Mutating a nanobody against a heavy-metal-associated domain

The nanobody covers a largely helical surface of the heavy-metal-associated domain-containing protein from Sulfobacillus thermosulfidooxidans. One helix presents basic side chains, another mixes charged and nonpolar ones, and neighbouring loops complete the site.

Target sequence: MVKVQTFTVVGDEKLHCASCEARVGKALRRIPGVHSVIADHQTQKIEVTFSLNETAEEVIQDRLEALGYQVKVEVSS

Starting nanobody: QVQLVETGGGLVQAGGSLRLSCAASGSTSSIYSMGWFRQAPGKEREFVATISWRGGTAYYADSVKGRFTISRDNGKNMVYLQMHSLKPEDTAIYYCAADVLIDRDQGDWEYYWGQGTQVTVSS

Folding the sequences together gives this model.
Amino acid sequence: MVKVQTFTVVGDEKLHCASCEARVGKALRRIPGVHSVIADHQTQKIEVTFSLNETAEEVIQDRLEALGYQVKVEVSS
Amino acid sequence: QVQLVETGGGLVQAGGSLRLSCAASGSTSSIYSMGWFRQAPGKEREFVATISWRGGTAYYADSVKGRFTISRDNGKNMVYLQMHSLKPEDTAIYYCAADVLIDRDQGDWEYYWGQGTQVTVSS
Repeated sequence: MVKVQTFTVVGDEKLHCASCEARVGKALRRIPGVHSVIADHQTQKIEVTFSLNETAEEVIQDRLEALGYQVKVEVSS
Repeated sequence: QVQLVETGGGLVQAGGSLRLSCAASGSTSSIYSMGWFRQAPGKEREFVATISWRGGTAYYADSVKGRFTISRDNGKNMVYLQMHSLKPEDTAIYYCAADVLIDRDQGDWEYYWGQGTQVTVSS
């Protein structure tokens, strides 16, 4: 029950460099059930692999907002 | 450090209701969210519900939507899980969890866990 969800950064605060990518990855991997995070400051996409039984994409989105990023979920509006 | 103590578990008939409580103590000022997980024997730990501390936004696992309600009392550092329409499949140890912000700029967060409270739903 593993899902791969991509979030796109859409707000004023963007990913600027590898440090931003690392910070995002660190914060998300602390969420139970998150297995991998690939953040890319060139595409503004954050790809998260997680267990659907251990967390929800809304929890991941809330963490991204806590870091200062506004994001759009590609599968729903 | 944050300590979490769950109460309210027990034995209940199918279709019945229970209310779980979780008290947080220690360094509670940095709690970002709190929630509930559960684990039945021989199964992986399962997310049940979470509630953000400041906004009060709640998220639920699909398996409990419409039956369980999470709520909070920030003044008492308490979170509650109201369970209705209980099924034998809800039988598990229910764990309270707290998501604690350590350093926002470094992306440092930490989860703390209670010891769990048993919920048993008989048919």

All structures and binding changes here come from computation, not experiment. Numbering is sequential along each chain, rather than by an antibody scheme. Each variant is made from the best design so far and compared with it. Residues are the binder's unless marked as the target's.

1. In CDR3, Asp105 makes a backbone hydrogen bond with target Arg23, while Trp109 lies against target Ala27, Arg30, Arg63 and Ala66. What do D105A and W109Y do together? Prediction: Predicted binding is reduced. Ala105 hardly reaches target Arg23, and Tyr109 trades packing against target Arg30 and Ala66 for Leu67. Either mutation could be responsible.

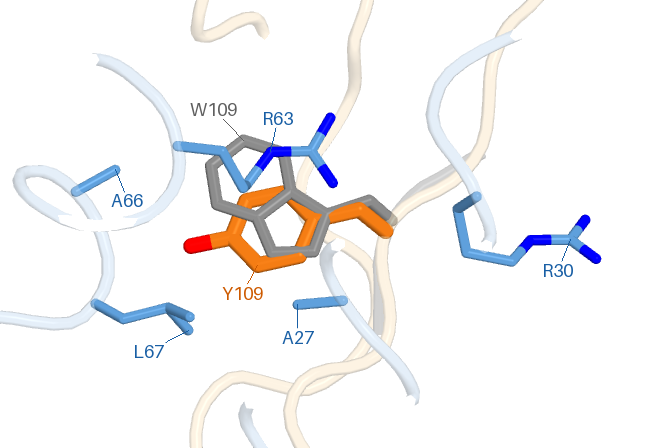
W109Y, with the old side chain gray, the new one orange, and target Ala27, Arg30, Arg63, Ala66 and Leu67 blue. The close-ups each come from a single predicted structure, whose polar contacts are dashed; the discussion ignores those that don't recur across predictions.

2. Also in CDR3, Asp99 forms a salt bridge with target Arg63, and Gly107 bonds backbone to backbone with target Ala27. What if D99E and G107Y are combined with W109D, replacing the tryptophan between the helices? Prediction: Predicted affinity decreases sharply. The nanobody cannot be placed reliably, leaving the three effects unresolved.

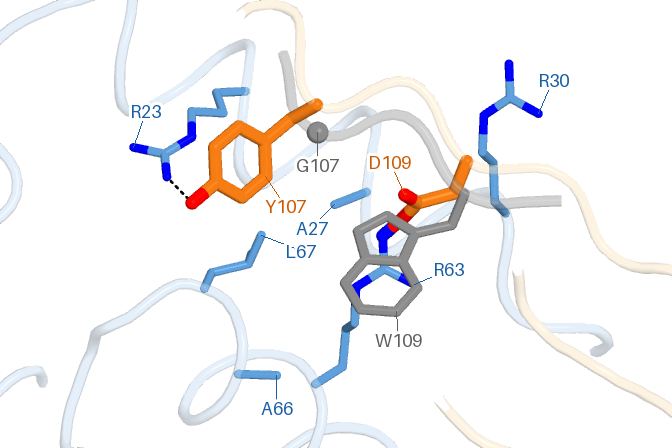
W109D and G107Y near target Arg23, Ala27, Arg30 and Arg63.

3. Arg104 in CDR3 has a backbone hydrogen bond with target Arg23 and also bonds to the backbone of target Ala66. How does R104L fare? Prediction: It is predicted to be harmless, but is not kept. Leu104 retains the first bond and rests against target Leu67, so nonpolar contact may offset losing the second.

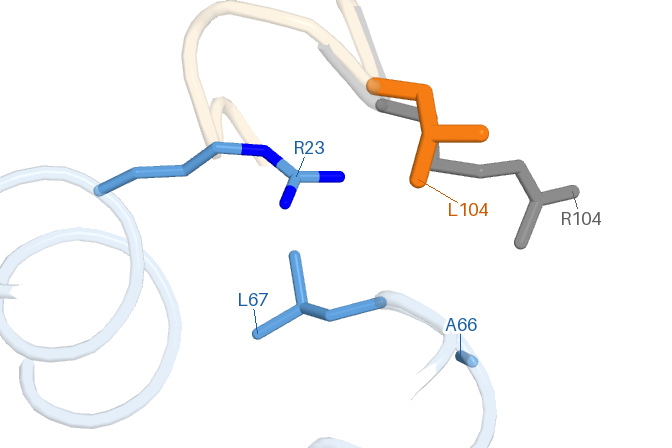
R104L beside target Arg23, Ala66 and Leu67.

4. What happens when D99Y alone replaces the aspartate paired with target Arg63? Prediction: Predicted binding is greatly reduced. No dependable complex emerges. Losing the charge pair, adding a bulky ring, or both probably explains this.

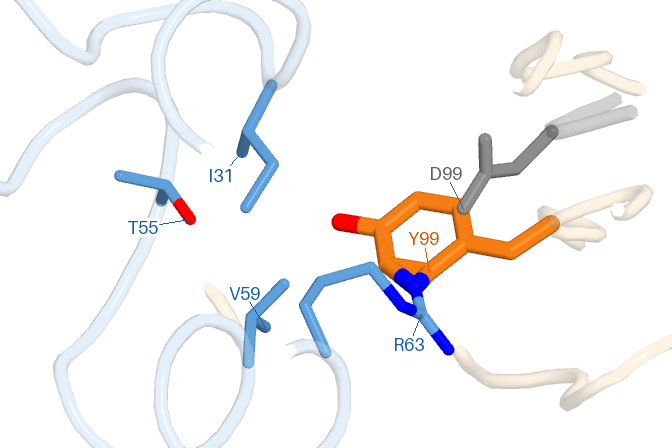
D99Y among target Ile31, Thr55, Val59 and Arg63.

5. Thr50 in CDR2 grazes target Val59, and Gly107 bonds to target Ala27. What follows from T50V with G107E? Prediction: Modelled affinity decreases. Val50 has no lasting contact. Glu107 gains a salt bridge with target Arg23, but the bond to target Ala27 disappears, as do hydrogen bonds from binder Arg104 and Tyr59. A side chain at 107 may displace the loop.

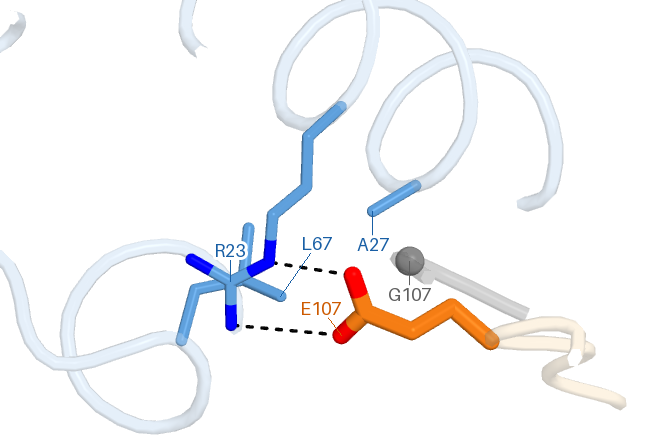
G107E with target Arg23, Ala27 and Leu67.

6. Tyr59 in CDR2 touches target Glu58 and hydrogen-bonds to target Asp62. What if Y59H accompanies D99T and D105S, which alter the partners of target Arg63 and Arg23? Prediction: The set is predicted to be very harmful. The binding arrangement is uncertain, though variant 4 makes the loss of Asp99 a suspect.

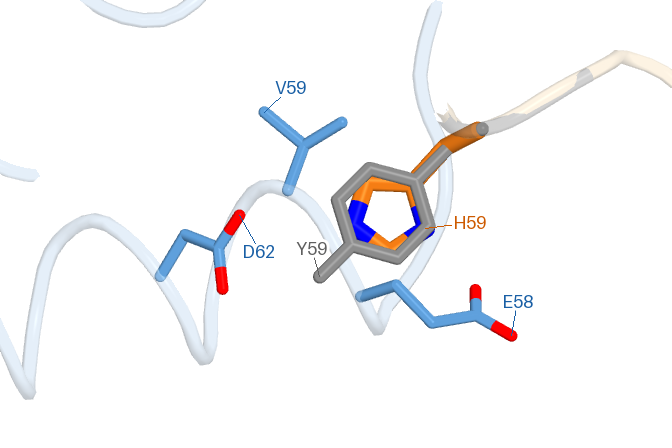
Y59H overlaid on the earlier design's pose, near target Glu58, Val59 and Asp62.

7. Tyr111 in CDR3 leans on Pro32 in a target loop. What does Y111S do alongside Y59V, which removes the tyrosine bonded to target Asp62? Prediction: Predicted binding is essentially unchanged, and neither mutation is kept. Binder Val59 meets target Glu58 and Val59, while Ser111 makes only glancing contact. A new hydrogen bond from Ser52 to target Asp62 may compensate.

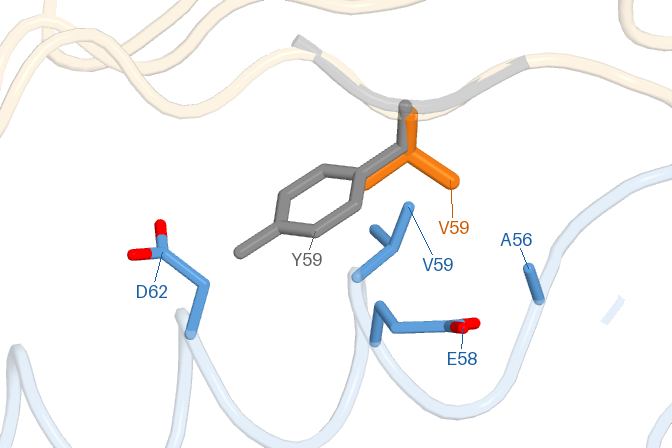
Y59V beside target Ala56, Glu58, Val59 and Asp62.

8. Ser52 in CDR2 has no consistent target contact. What is the effect of S52R? Prediction: Predicted binding is improved, making this the best design so far. Arg52 forms a salt bridge with target Asp62, Tyr32 in CDR1 gains a hydrogen bond to the same residue, and Tyr59 now meets target Val59. Arginine's reach and positive charge appear to suit this acidic stretch of helix.

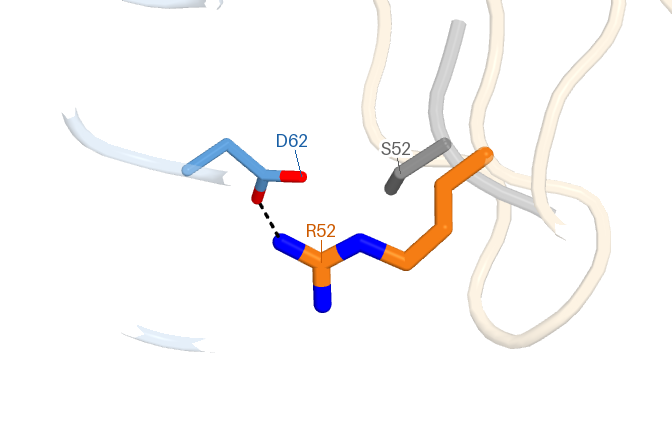
S52R next to target Asp62.

9. How does W109E alone affect the site where tryptophan meets target Ala27, Arg30, Arg63 and Ala66? Prediction: Computed affinity decreases steeply. The complex has no reliable geometry. Although two arginines are nearby, the site probably needs a nonpolar surface against their stems and the alanines, and burying a carboxylate is costly.

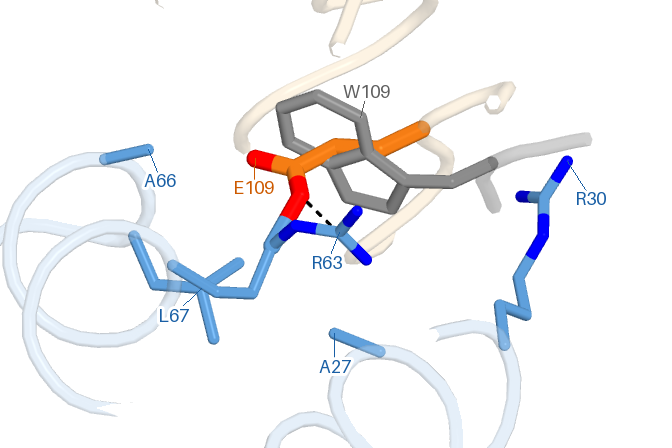
W109E among target Ala27, Arg30, Arg63 and Ala66.

10. Tyr59 bonds to target Asp62, Arg104 to target Arg23 and Ala66, and Trp109 spans both helices. What comes of Y59F, R104L and W109F? Prediction: Predicted affinity increases, and all three are carried forward. Phe59 keeps its packing without the hydrogen bond, Leu104 reaches target Leu67, and Phe109 sits against target Ala27 and Arg63. Arg52 adds a salt bridge with target Glu65. A better nonpolar fit is plausible, but no single mutation can be credited.

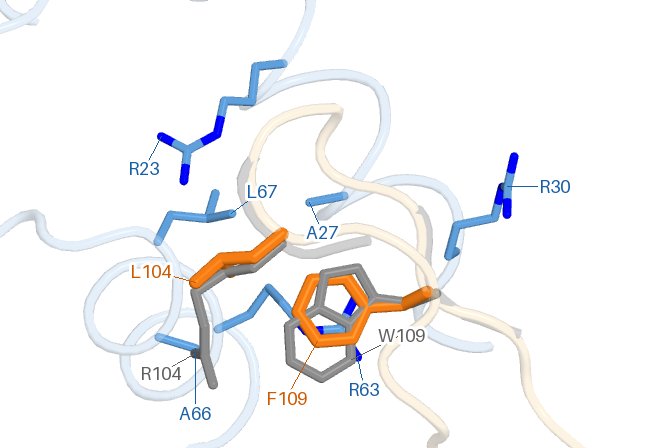
W109F and R104L with target Arg23, Ala27, Arg63 and Leu67.

11. Phe59 covers target Glu58, Val59 and Asp62, Asp99 pairs with target Arg63, and Tyr111 touches target Pro32. What about F59S, D99S and Y111S? Prediction: Expected binding is severely reduced. No trustworthy placement results. Since variant 7 tolerates smaller residues at 59 and 111, D99S is the likeliest cause.

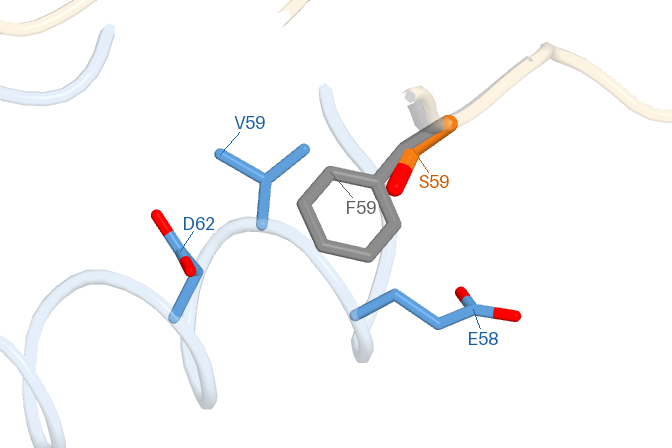
F59S superimposed on the earlier design's pose, by target Glu58, Val59 and Asp62.

12. Tyr32 bonds to target Asp62 and touches target Ala66, while Phe109 contacts target Ala27 and Arg63. How do Y32N and F109E fare? Prediction: The pair is predicted to be highly harmful. The contacts cannot be assigned with confidence. Glutamate at 109 could suffice, as in variant 9, so the role of Y32N stays open.

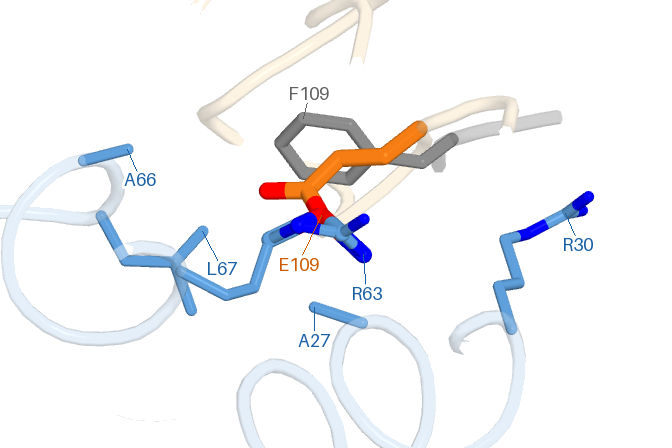
F109E near target Ala27, Arg30 and Arg63.

13. Phe59 lies along the target's acidic stretch, and Gly107 bonds to target Ala27. What do F59V and G107D change? Prediction: Predicted affinity decreases greatly. Binder Val59 no longer reaches target Asp62. Asp107 forms a salt bridge with target Arg23, but Leu104 and Asp105 lose their backbone bonds to that arginine. As in variant 5, the new charge pair seems to cost the loop its fit.

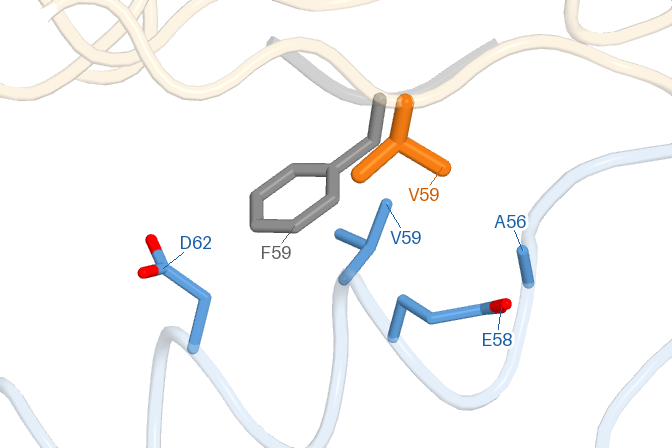
F59V with target Ala56, Glu58, Val59 and Asp62.

14. Thr50 only brushes target Val59, and Gln106 in CDR3 skims target Arg23 and Lys26. What results from T50Q with Q106I? Prediction: Modelled binding is improved, and both are kept. Gln50 settles against target Val59, while Ile106 remains peripheral. Framework Arg45 gains packing with target Glu54, but other contacts go, including the salt bridge from Asp108 to target Lys26. These shifts do not clearly explain the gain.

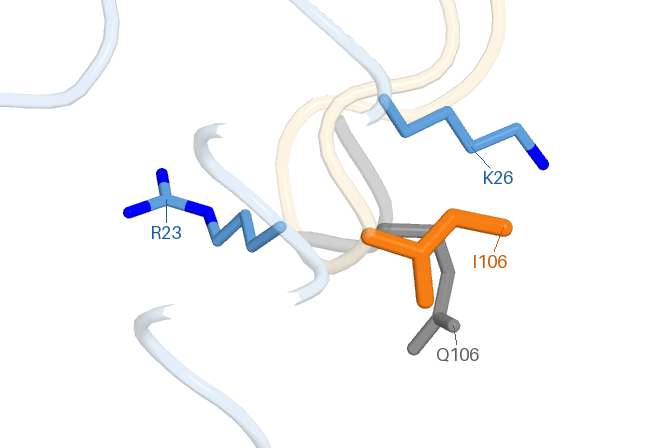
Q106I beside target Arg23 and Lys26.

15. Phe59 now touches target Glu58 and Asp62. Does F59I alter binding? Prediction: Predicted binding is about unchanged, and phenylalanine stays. Ile59 contacts target Glu58 and Val59, suggesting that one nonpolar contact can substitute for another here.

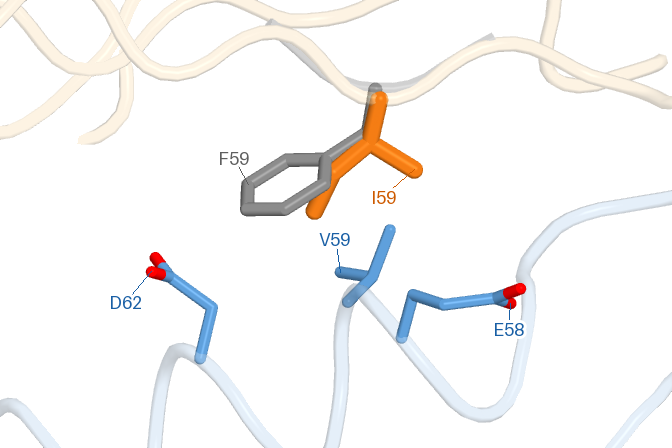
F59I near target Glu58, Val59 and Asp62.

16. What if D99F and Y111L replace the partners of target Arg63 and Pro32, respectively? Prediction: Computed binding is much reduced. The nanobody finds no convincing position. This matches every other variant lacking Asp99, although Y111L may contribute.

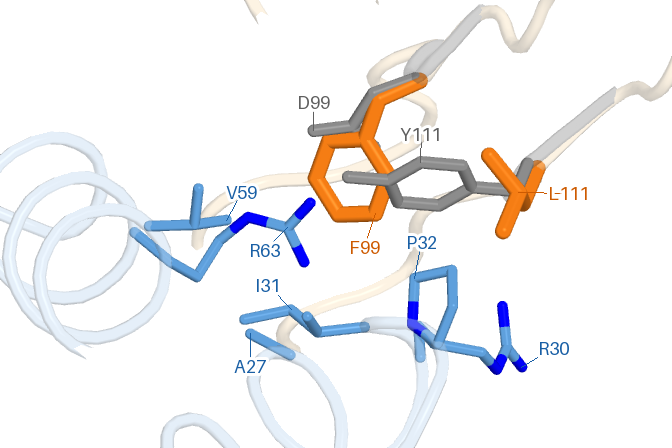
Y111L and D99F laid over the earlier design's pose, near target Arg30, Pro32 and Arg63.

17. Arg52 pairs with target Asp62, Phe59 touches target Glu58 and Asp62, and Leu101 in CDR3 has no stable contact. How do R52S, F59Y and L101V fare? Prediction: Together they are predicted to be strongly harmful. Ser52 scarcely reaches target Asp62, Tyr59 packs much as phenylalanine does, and Val101 stays unengaged. The lost salt bridge probably matters most, consistent with variant 8.

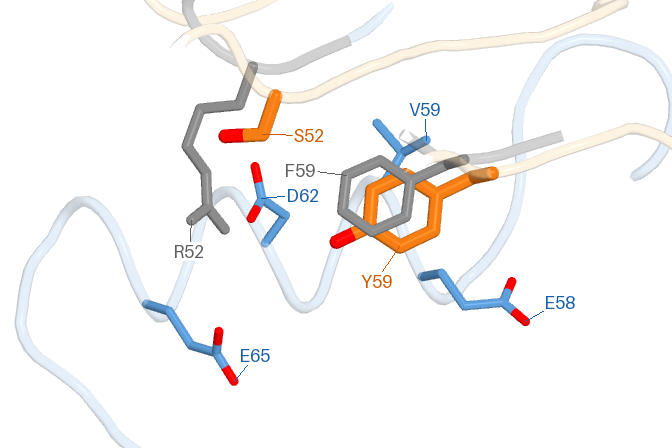
F59Y and R52S with target Glu58, Val59, Asp62 and Glu65.

The best design overall is variant 14, carrying T50Q, S52R, Y59F, R104L, Q106I and W109F. Its predicted binding is greatly improved over the start, and its interface is modelled with confidence.

Final sequence: QVQLVETGGGLVQAGGSLRLSCAASGSTSSIYSMGWFRQAPGKEREFVAQIRWRGGTAFYADSVKGRFTISRDNGKNMVYLQMHSLKPEDTAIYYCAADVLIDLDIGDFEYYWGQGTQVTVSS

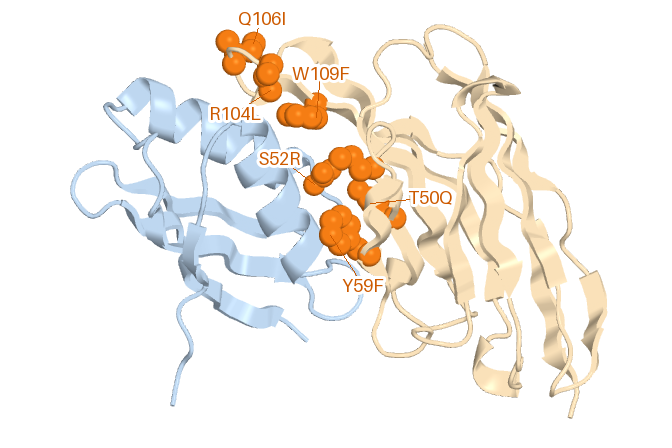
The final complex, with the target pale blue, the binder pale orange and side chains that differ from the start as orange spheres.

The predictions favor two charge pairs on one target helix: Asp99 with target Arg63, and Arg52 with target Asp62. Between the helices they favor a hydrophobic ring at 109, phenylalanine or tryptophan. Glycine at 107 appears to let CDR3 keep its backbone bonds with target Arg23 and Ala27. Position 59 is more permissive, accepting tyrosine or several nonpolar side chains, and 104 takes leucine or arginine. Gln50 and Ile106 are supported only as a pair.

Framework Phe37, Arg45, Phe47 and Trp113 cover the target's loops around Pro32 and Glu54, though no variant tests them. The predictions argue against replacing Asp99, putting an acid at 109, or giving up the backbone fit at 107 for an extra salt bridge.